Designing an antibody against a Maritalea DUF1801 protein

An asparagine at the end of a helix, just where the chain passes into a loop, marks this site on the DUF1801 domain-containing protein from Maritalea. The binder is an antibody Fv with a heavy and a light chain. All structures here are computed, and every verdict on binding comes from a prediction of the interface rather than from an experiment.

Target: MSVVQTLILKIKAKTHLSDIIDQKIGEYQTAHRDVLCQLRALIHQVGANTAGCGQIVEALKWNQISFLTQKPKSGTTIRFDKNSSGTISLYVNCNTSLIERFRHHYPKDFTYIGTREVVLPADLSVVKTELAHMIAMALTYHQNKRNQI

Starting design: VH: DVQLQESGPSLVKPSQTLSLTCSVTGDSVAYFEWSWIRKFPGNRLEYMGYVNFLGGAVYNPSLKSRISITRDTSKNQYYLDLNSVTTEDTATYYCANGALNYWGQGTLVTVSA VL: DIVLTQSPATLSVTPGNSVSLSCRASQSVGSNLHWYQQKSHESPRLLIKAADTLMSGIPSRFSGSGSGTDFTLSINSVETEDFGMYFCQQYSNGTLTFGGGTKLEIK

Computed backbone of the complex, before any changes:
Amino acid sequence: MSVVQTLILKIKAKTHLSDIIDQKIGEYQTAHRDVLCQLRALIHQVGANTAGCGQIVEALKWNQISFLTQKPKSGTTIRFDKNSSGTISLYVNCNTSLIERFRHHYPKDFTYIGTREVVLPADLSVVKTELAHMIAMALTYHQNKRNQI
Amino acid sequence: DVQLQESGPSLVKPSQTLSLTCSVTGDSVAYFEWSWIRKFPGNRLEYMGYVNFLGGAVYNPSLKSRISITRDTSKNQYYLDLNSVTTEDTATYYCANGALNYWGQGTLVTVSA
Amino acid sequence: DIVLTQSPATLSVTPGNSVSLSCRASQSVGSNLHWYQQKSHESPRLLIKAADTLMSGIPSRFSGSGSGTDFTLSINSVETEDFGMYFCQQYSNGTLTFGGGTKLEIK
Repeated sequence: MSVVQTLILKIKAKTHLSDIIDQKIGEYQTAHRDVLCQLRALIHQVGANTAGCGQIVEALKWNQISFLTQKPKSGTTIRFDKNSSGTISLYVNCNTSLIERFRHHYPKDFTYIGTREVVLPADLSVVKTELAHMIAMALTYHQNKRNQI
Repeated sequence: DVQLQESGPSLVKPSQTLSLTCSVTGDSVAYFEWSWIRKFPGNRLEYMGYVNFLGGAVYNPSLKSRISITRDTSKNQYYLDLNSVTTEDTATYYCANGALNYWGQGTLVTVSA
Repeated sequence: DIVLTQSPATLSVTPGNSVSLSCRASQSVGSNLHWYQQKSHESPRLLIKAADTLMSGIPSRFSGSGSGTDFTLSINSVETEDFGMYFCQQYSNGTLTFGGGTKLEIK
């Protein structure tokens, strides 16, 4: 094994040690993996550009890819998973007003199921602006709820 | 990488409206919230307000009656209008993203007869 | 309004020595306290997010601590590039405010 090959393996091993979400994404069909990767990237991009947003923490909650905030706990958990329609859905805590707020702002852009589910299109590019706003609302839910004027 | 650039007049007369433009490159102004901040002589920083995802704005209460922040997504720009300026509005004006981790270079605006 | 009081207003230091800058909030901001550096003729630069999280690309000689109302920015072994203005900033209770700043200058 060459020195270059040994270095490549060390780099790959280091990356793998911290990425339970990459492993979970890999369990989905190829089309869903692409959408989940785009959603993961968008969550971090929105969080990094949104005032009051805490640090994004990736986790599995109920075996679903989940995004939390800490330092501060500025928002509520966002989850993504495959839905019964064969696409990906965004899930939020049903005890929040988020689905009501999303429906108020974007009544025609998404299908909303109950008080926790937003059905996403297969091509996220057509709703990227709307989705970025919805993510920002979720990631700062507790900041806006307490301090809204 | 997101880059921001302020433009506008460097000299404004009292009672006039101060109007500045922030040009954004590297991403769409539609995707995030965008801020205006100013620094007075003597190094005091003041957060002025921001334009939100819907194109609405939120203002510092101390400026609410005089300030307008707007955007134009087709030009990828957002704007500051500050009405009825006095010499106390002399400052360096910065545009920045909502999280304040990307800033423009700043532009000095002097309010003087 | 949450008032942030920075002290001292000016801090003179010989390069190689360590310093601490104070920021006190008029009411608790939890961990929602951020530190910026601004050198002459430059824009502010975010150094530390959320009281103690060092931003990428910022030298490890910078550190932050505190929660609630009392916060400290520490610089271990000050270098000549570190001189300039330092501001704390909070975003809590729906408002965003800055401290008055501490000028770090060569002794």

Numbering runs sequentially along each chain. Binder residues are marked heavy or light, and unmarked residues belong to the target. Each design is made from and compared with the reference, the best design so far, which is initially the starting Fv.

Problem. What does light N93T, in CDR-L3, do to the ranking?

Solution. The design ranks far worse. Light N93 only grazes N147, yet with threonine the complex has no reliable pose. So faint a contact hardly explains the result; a β-branched side chain may suit the loop less well.

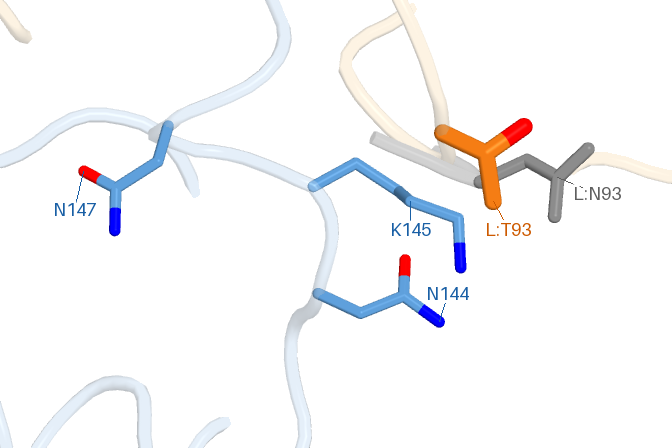
Light N93T near target N144, K145 and N147, with the old side chain gray, the new one orange and target residues blue. Here and below, any dashes link polar atoms that lie close in one sampled model; only those that persist from model to model count as bonds in the text.

Problem. How does heavy G98I in CDR-H3 fare together with light G94D in CDR-L3?

Solution. The pair is strongly disfavored by the calculation. Heavy G98 brushes N49 and A51, and light G94 brushes N147; after the swaps, the binder cannot be placed with confidence. Glycine allows tight approaches and unusual backbone angles, so either replacement could be responsible.

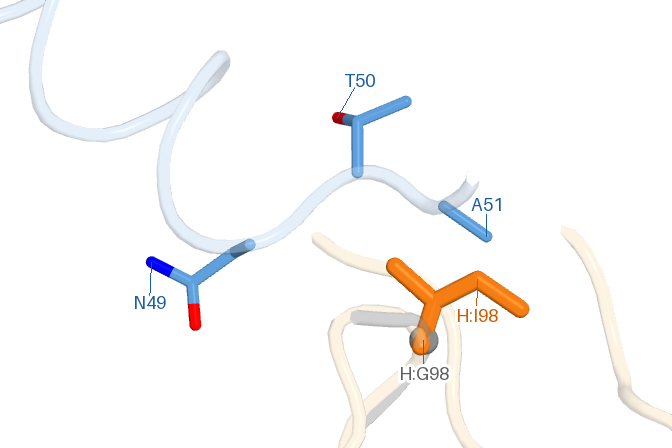
Heavy G98I laid onto the earlier design's pose, with target N49, T50 and A51.

Problem. What follows from heavy V29I in CDR-H1 plus heavy F53P in CDR-H2?

Solution. The ranking is about the same, and the reference stays. Heavy position 29 makes no lasting contact with either side chain. Heavy F53 lies against A132, H133 and A136, whereas proline merely skims T129 and H133. Heavy N101 also loses its hydrogen bond to the A48 backbone. The contacts do not explain why these losses cost so little.

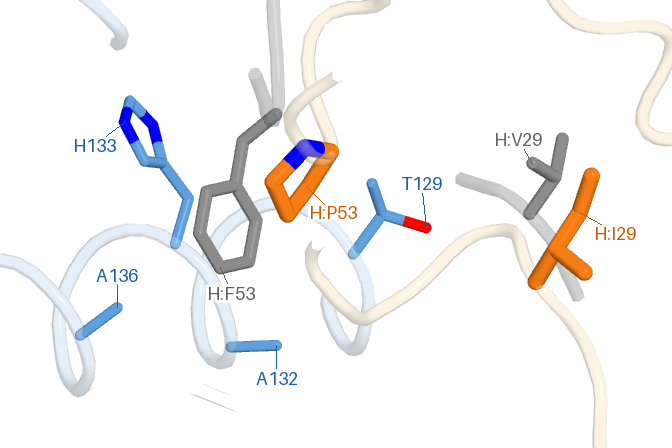
Heavy F53P and V29I, with target T129, A132, H133 and A136.

Problem. Where does heavy L54N, in CDR-H2, leave the design?

Solution. It underperforms in silico by a wide margin. The leucine rests against H105 and H133, while asparagine keeps no steady hold on the target. The two side chains are similar in size, which suggests that these histidine rings prefer a nonpolar partner.

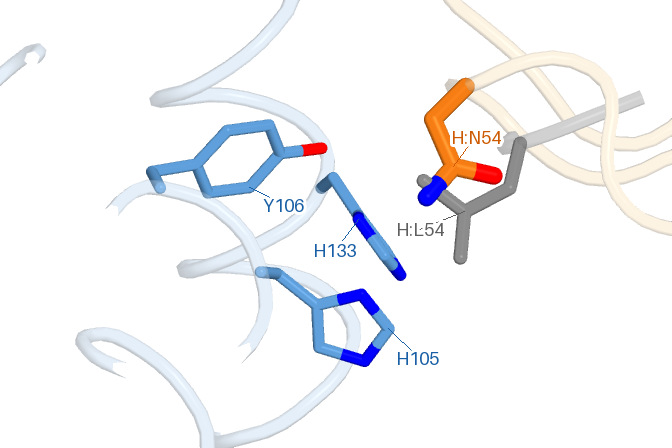
Heavy L54N, with target H105, Y106 and H133.

Problem. What happens with heavy F32N in CDR-H1 and light G94A?

Solution. The calculation heavily disfavors them. Heavy F32 covers Q45, V46 and N49 along one helix, and light G94 sits at the fringe by N147. The variant has no dependable pose. A small amide probably cannot replace the ring's broad surface, but the glycine swap may share the blame.

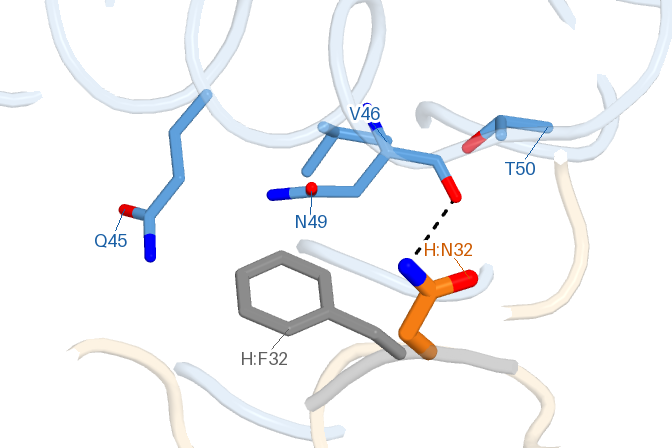
Heavy F32N, with target Q45, V46, N49 and T50.

Problem. How do heavy F32Q and heavy F53Q rank together?

Solution. They rank far below the reference. One ring packs against Q45, V46 and N49, the other against A132, H133 and A136, and with glutamines no trustworthy pose emerges. Flexible polar chains plausibly fit these patches poorly, although the two effects cannot be separated.

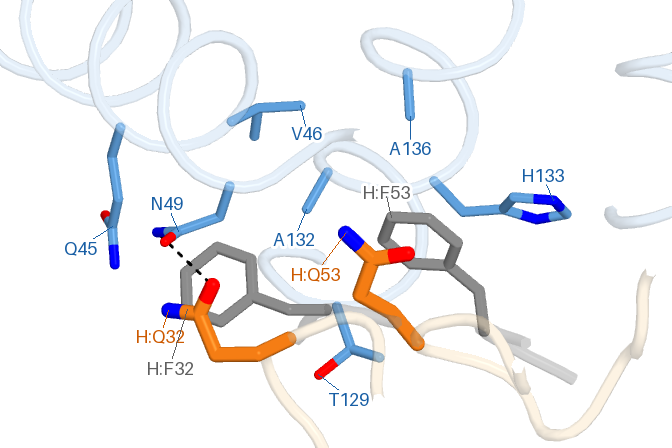
Heavy F53Q and F32Q, with target Q45, V46, N49, T129, A132, H133 and A136.

Problem. What is the effect of heavy Y31F in CDR-H1 with heavy A99L in CDR-H3?

Solution. This design badly underperforms in silico. Heavy Y31 leans on K128 and T129, while heavy A99 nestles against N49 and forms a backbone-to-backbone hydrogen bond with it. The variant's placement is uncertain. Leucine may crowd that close approach, though the lost tyrosine hydroxyl could also matter.

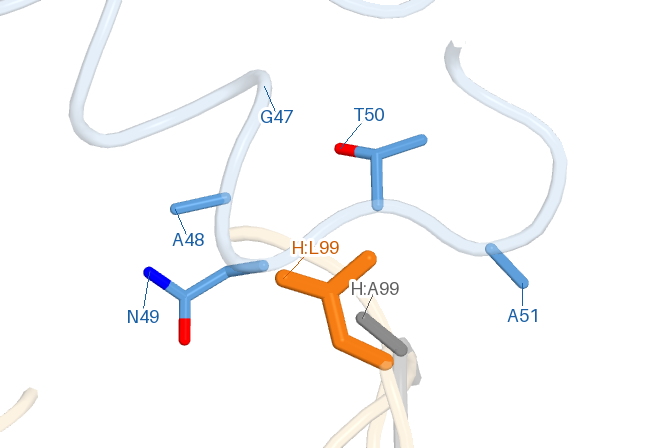
Heavy A99L laid onto the earlier design's pose, with target G47, A48, N49, T50 and A51.

Problem. How does CDR-L3 respond to light Y91F and light G94A?

Solution. The result ranks much worse. Light Y91 lies over A51 and G52, and light G94 just reaches N147, but the variant yields no convincing pose. Phenylalanine retains the ring, so the missing hydroxyl or the methyl added in place of glycine may be at fault.

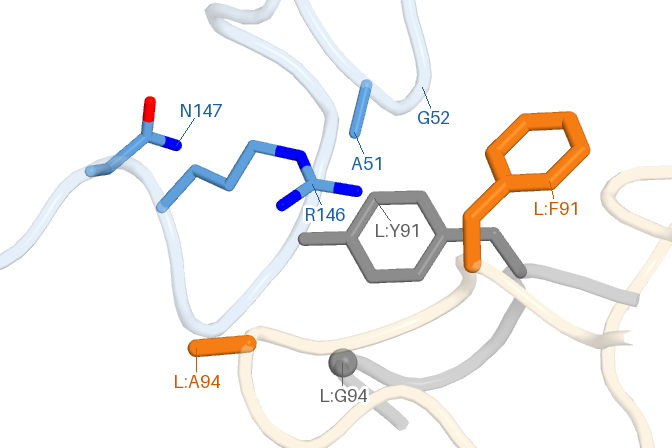
Light Y91F and G94A, with target A51, G52, R146 and N147.

Problem. What does heavy Y50T, in CDR-H2, bring?

Solution. It outperforms the starting design in silico and becomes the reference. Neither tyrosine nor threonine touches the target steadily, so direct contacts do not account for the gain. A smaller side chain may let the neighboring loops settle differently.

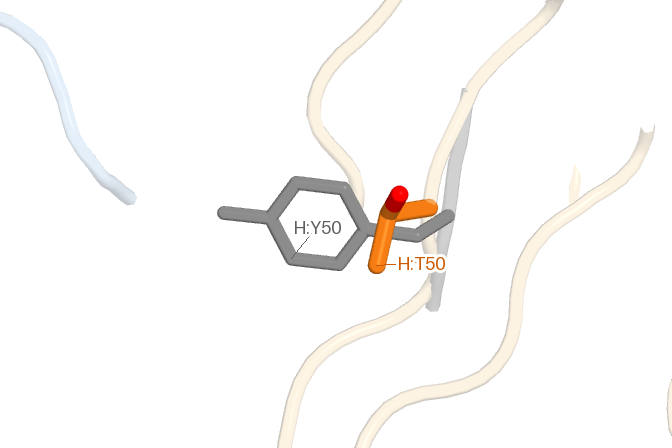
Heavy Y50T, with no target residue close enough to be drawn.

Problem. How do heavy F53N and heavy G56T, both in CDR-H2, compare with the reference?

Solution. Both together are sharply disfavored. Heavy F53 sits on A132, H133 and A136, heavy G56 has no regular target contact, and the variant lacks a credible pose. Since the design with proline at heavy 53 held level, losing the ring is an incomplete explanation. The polar replacement or the loss of glycine may be the cause.

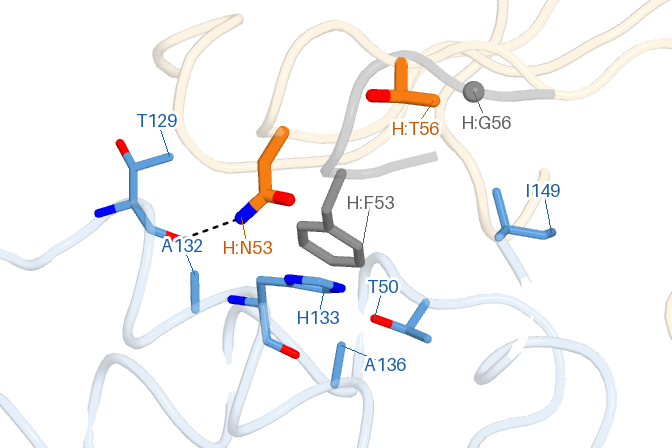
Heavy F53N and G56T, with target T50, T129, A132, H133, A136 and I149.

Problem. What comes of heavy A99P with light D52L in CDR-L2?

Solution. The design ranks worse. Proline keeps the alanine's packing against N49 and T50 and adds A51, but the backbone hydrogen bond to N49 disappears; proline has no backbone NH to donate. Leucine gives up the salt bridge from light D52 to K71 and finds no replacement contact. Light N32 gains a hydrogen bond to Q143, which apparently does not make up for the losses.

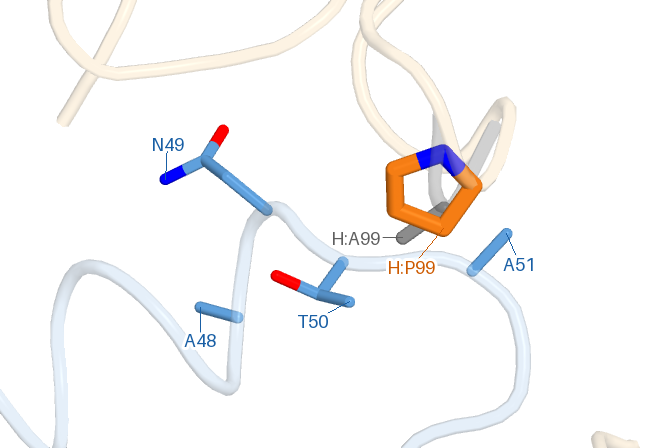
Heavy A99P, with target A48, N49, T50 and A51.

Problem. How does heavy N101M in CDR-H3 do alongside light N93T?

Solution. The combination underperforms in silico. Methionine trades the hydrogen bond to the A48 backbone for packing against A48. Light N93, which in this reference skims Q143 and R146, becomes a threonine with no stable contact. The heavy A99 backbone bond to N49 and the light Y91 contact with A51 also vanish. Light N93T fares poorly alone, making it the likelier cause.

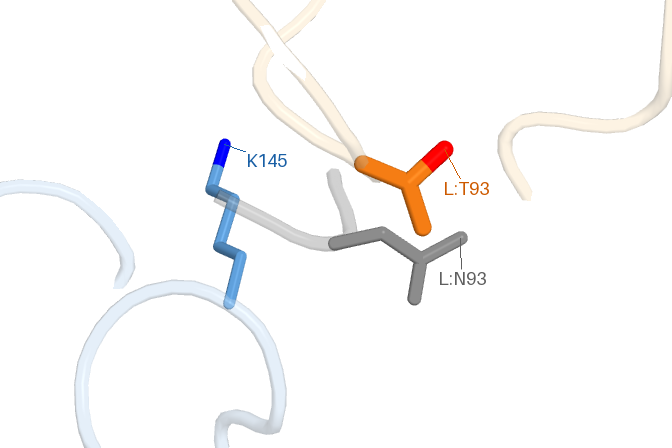
Light N93T, with the old binder laid onto the new pose, beside target K145.

Problem. What is the outcome of heavy Y31N with light L96Y in CDR-L3?

Solution. The calculation favors the pair, and both swaps enter the reference. Heavy N31 hydrogen-bonds to T129, replacing the tyrosine's packing against K128 and T129. Light Y96 reaches A51, where leucine had no steady contact. Heavy D27 gains a salt bridge with K128, perhaps because the departing ring leaves room, while heavy A99 loses its packing on T50. Either swap, or both, could supply the gain.

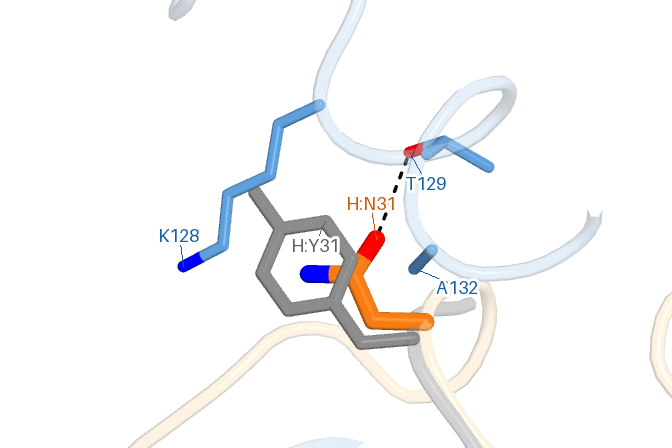
Heavy Y31N, with target K128, T129 and A132.

Problem. What does light G94Q do by itself?

Solution. It ranks far worse. The glycine now lightly touches N144, and glutamine makes no sustained contact. Farther off, light A50 loses its packing against K71, and light Y91 loses A51. These distant changes suggest that glycine supports a loop shape that seats the light chain.

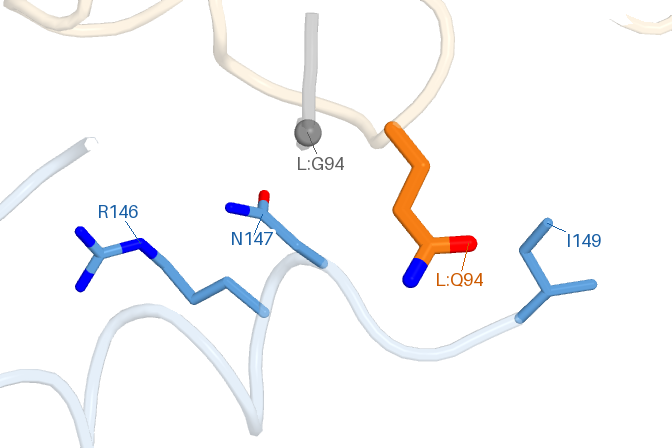
Light G94Q, with target R146, N147 and I149.

Problem. Where does heavy T50S rank?

Solution. It is roughly level with the reference, so threonine is retained. Neither residue has a persistent target contact. Serine and threonine both being acceptable fits the idea that heavy position 50 benefits from a small side chain.

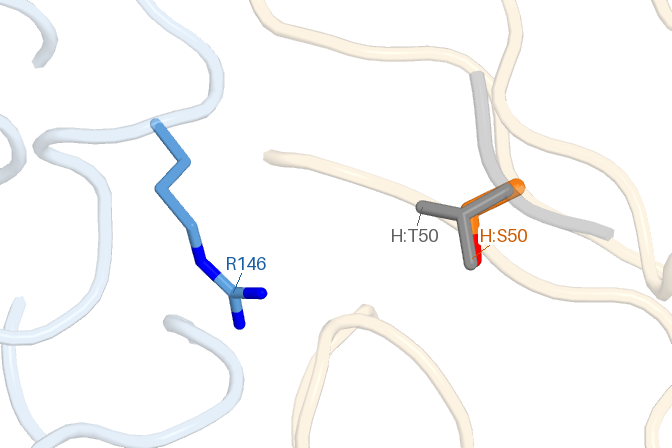
Heavy T50S, with target R146.

Problem. How do light Y91I and light G94S fare?

Solution. They are disfavored by the calculation. Isoleucine only grazes G52 and N144, where tyrosine covered A51 and G52, and serine drops the glycine's faint contact with N144. Light A50 and light D52 both lose K71, and light Y96 loses A51. In exchange, heavy A99 regains T50 and light K49 hydrogen-bonds to the C53 backbone. The light chain seems to shift, and either swap could drive that.

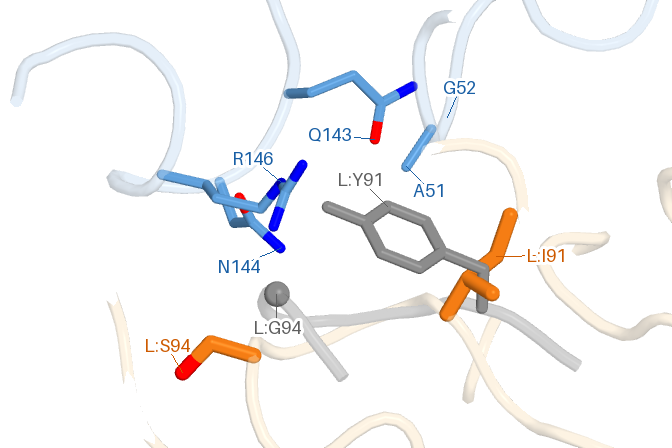
Light Y91I and G94S, with target A51, G52, Q143, N144 and R146.

Problem. What results from heavy N52L in CDR-H2 with heavy N101M?

Solution. This design ranks better, and both swaps are kept. Heavy position 52 has no steady contact before or after. Methionine again packs against A48 in place of the backbone hydrogen bond, but this time heavy N97 takes up a bond to that backbone and packs against N49. Heavy N31 adds packing on K128. Methionine is evidently acceptable in this setting, though the credit cannot be divided between the swaps.

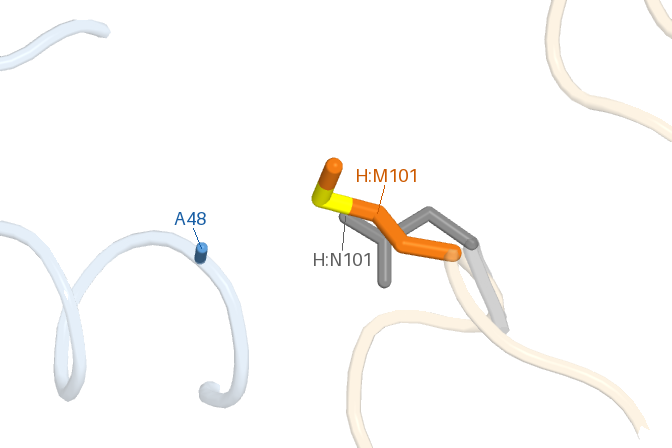
Heavy N101M, with target A48.

That design is the best overall. It carries heavy Y31N, Y50T, N52L and N101M plus light L96Y, ranks far better than the start, and has a confidently predicted interface.

Final design: VH: DVQLQESGPSLVKPSQTLSLTCSVTGDSVANFEWSWIRKFPGNRLEYMGTVLFLGGAVYNPSLKSRISITRDTSKNQYYLDLNSVTTEDTATYYCANGALMYWGQGTLVTVSA VL: DIVLTQSPATLSVTPGNSVSLSCRASQSVGSNLHWYQQKSHESPRLLIKAADTLMSGIPSRFSGSGSGTDFTLSINSVETEDFGMYFCQQYSNGTYTFGGGTKLEIK

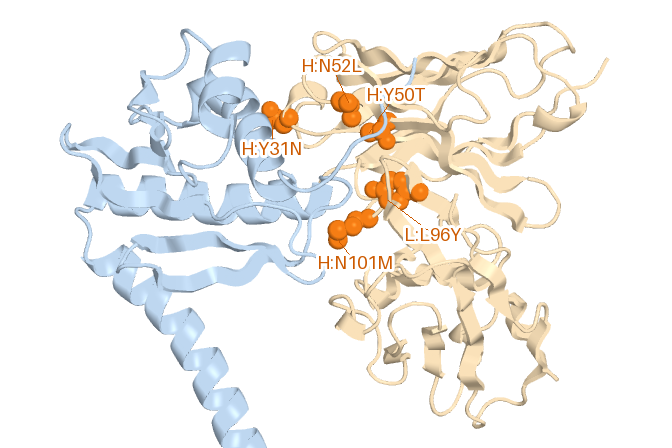
The final complex, with the target pale blue, the binder pale orange and side chains that differ from the start as orange spheres.

The predictions favor a binder that surrounds N49 and its neighbors. Aromatic heavy F32 covers Q45, V46 and N49, polar heavy N97 bonds to N49 and the A48 backbone, and small heavy A99 meets N49 backbone to backbone. Heavy M101 packs against A48, while the tyrosines at light 91 and 96 cover the loop at A51.

Nearby, the modelled interface wants nonpolar heavy L54 against H105 and H133. Heavy F53 covers A132, H133 and A136, although a design with proline there holds level. Around these patches, acidic heavy D27 and light D52 pair with K128 and K71, and polar heavy N31 and light T53 bond to T129 and Q55.

Away from the main contacts, the calculation prefers a small residue at heavy 50, asparagine over threonine at light 93, and glycine at light 94. The clearest swaps to avoid are heavy L54N, light N93T and light G94Q, each strongly disfavored alone. Polar amides at heavy 32 or 53, bulk at heavy 98 or 99, and loss of light Y91 or light D52 also merit caution, though that evidence comes only from paired swaps.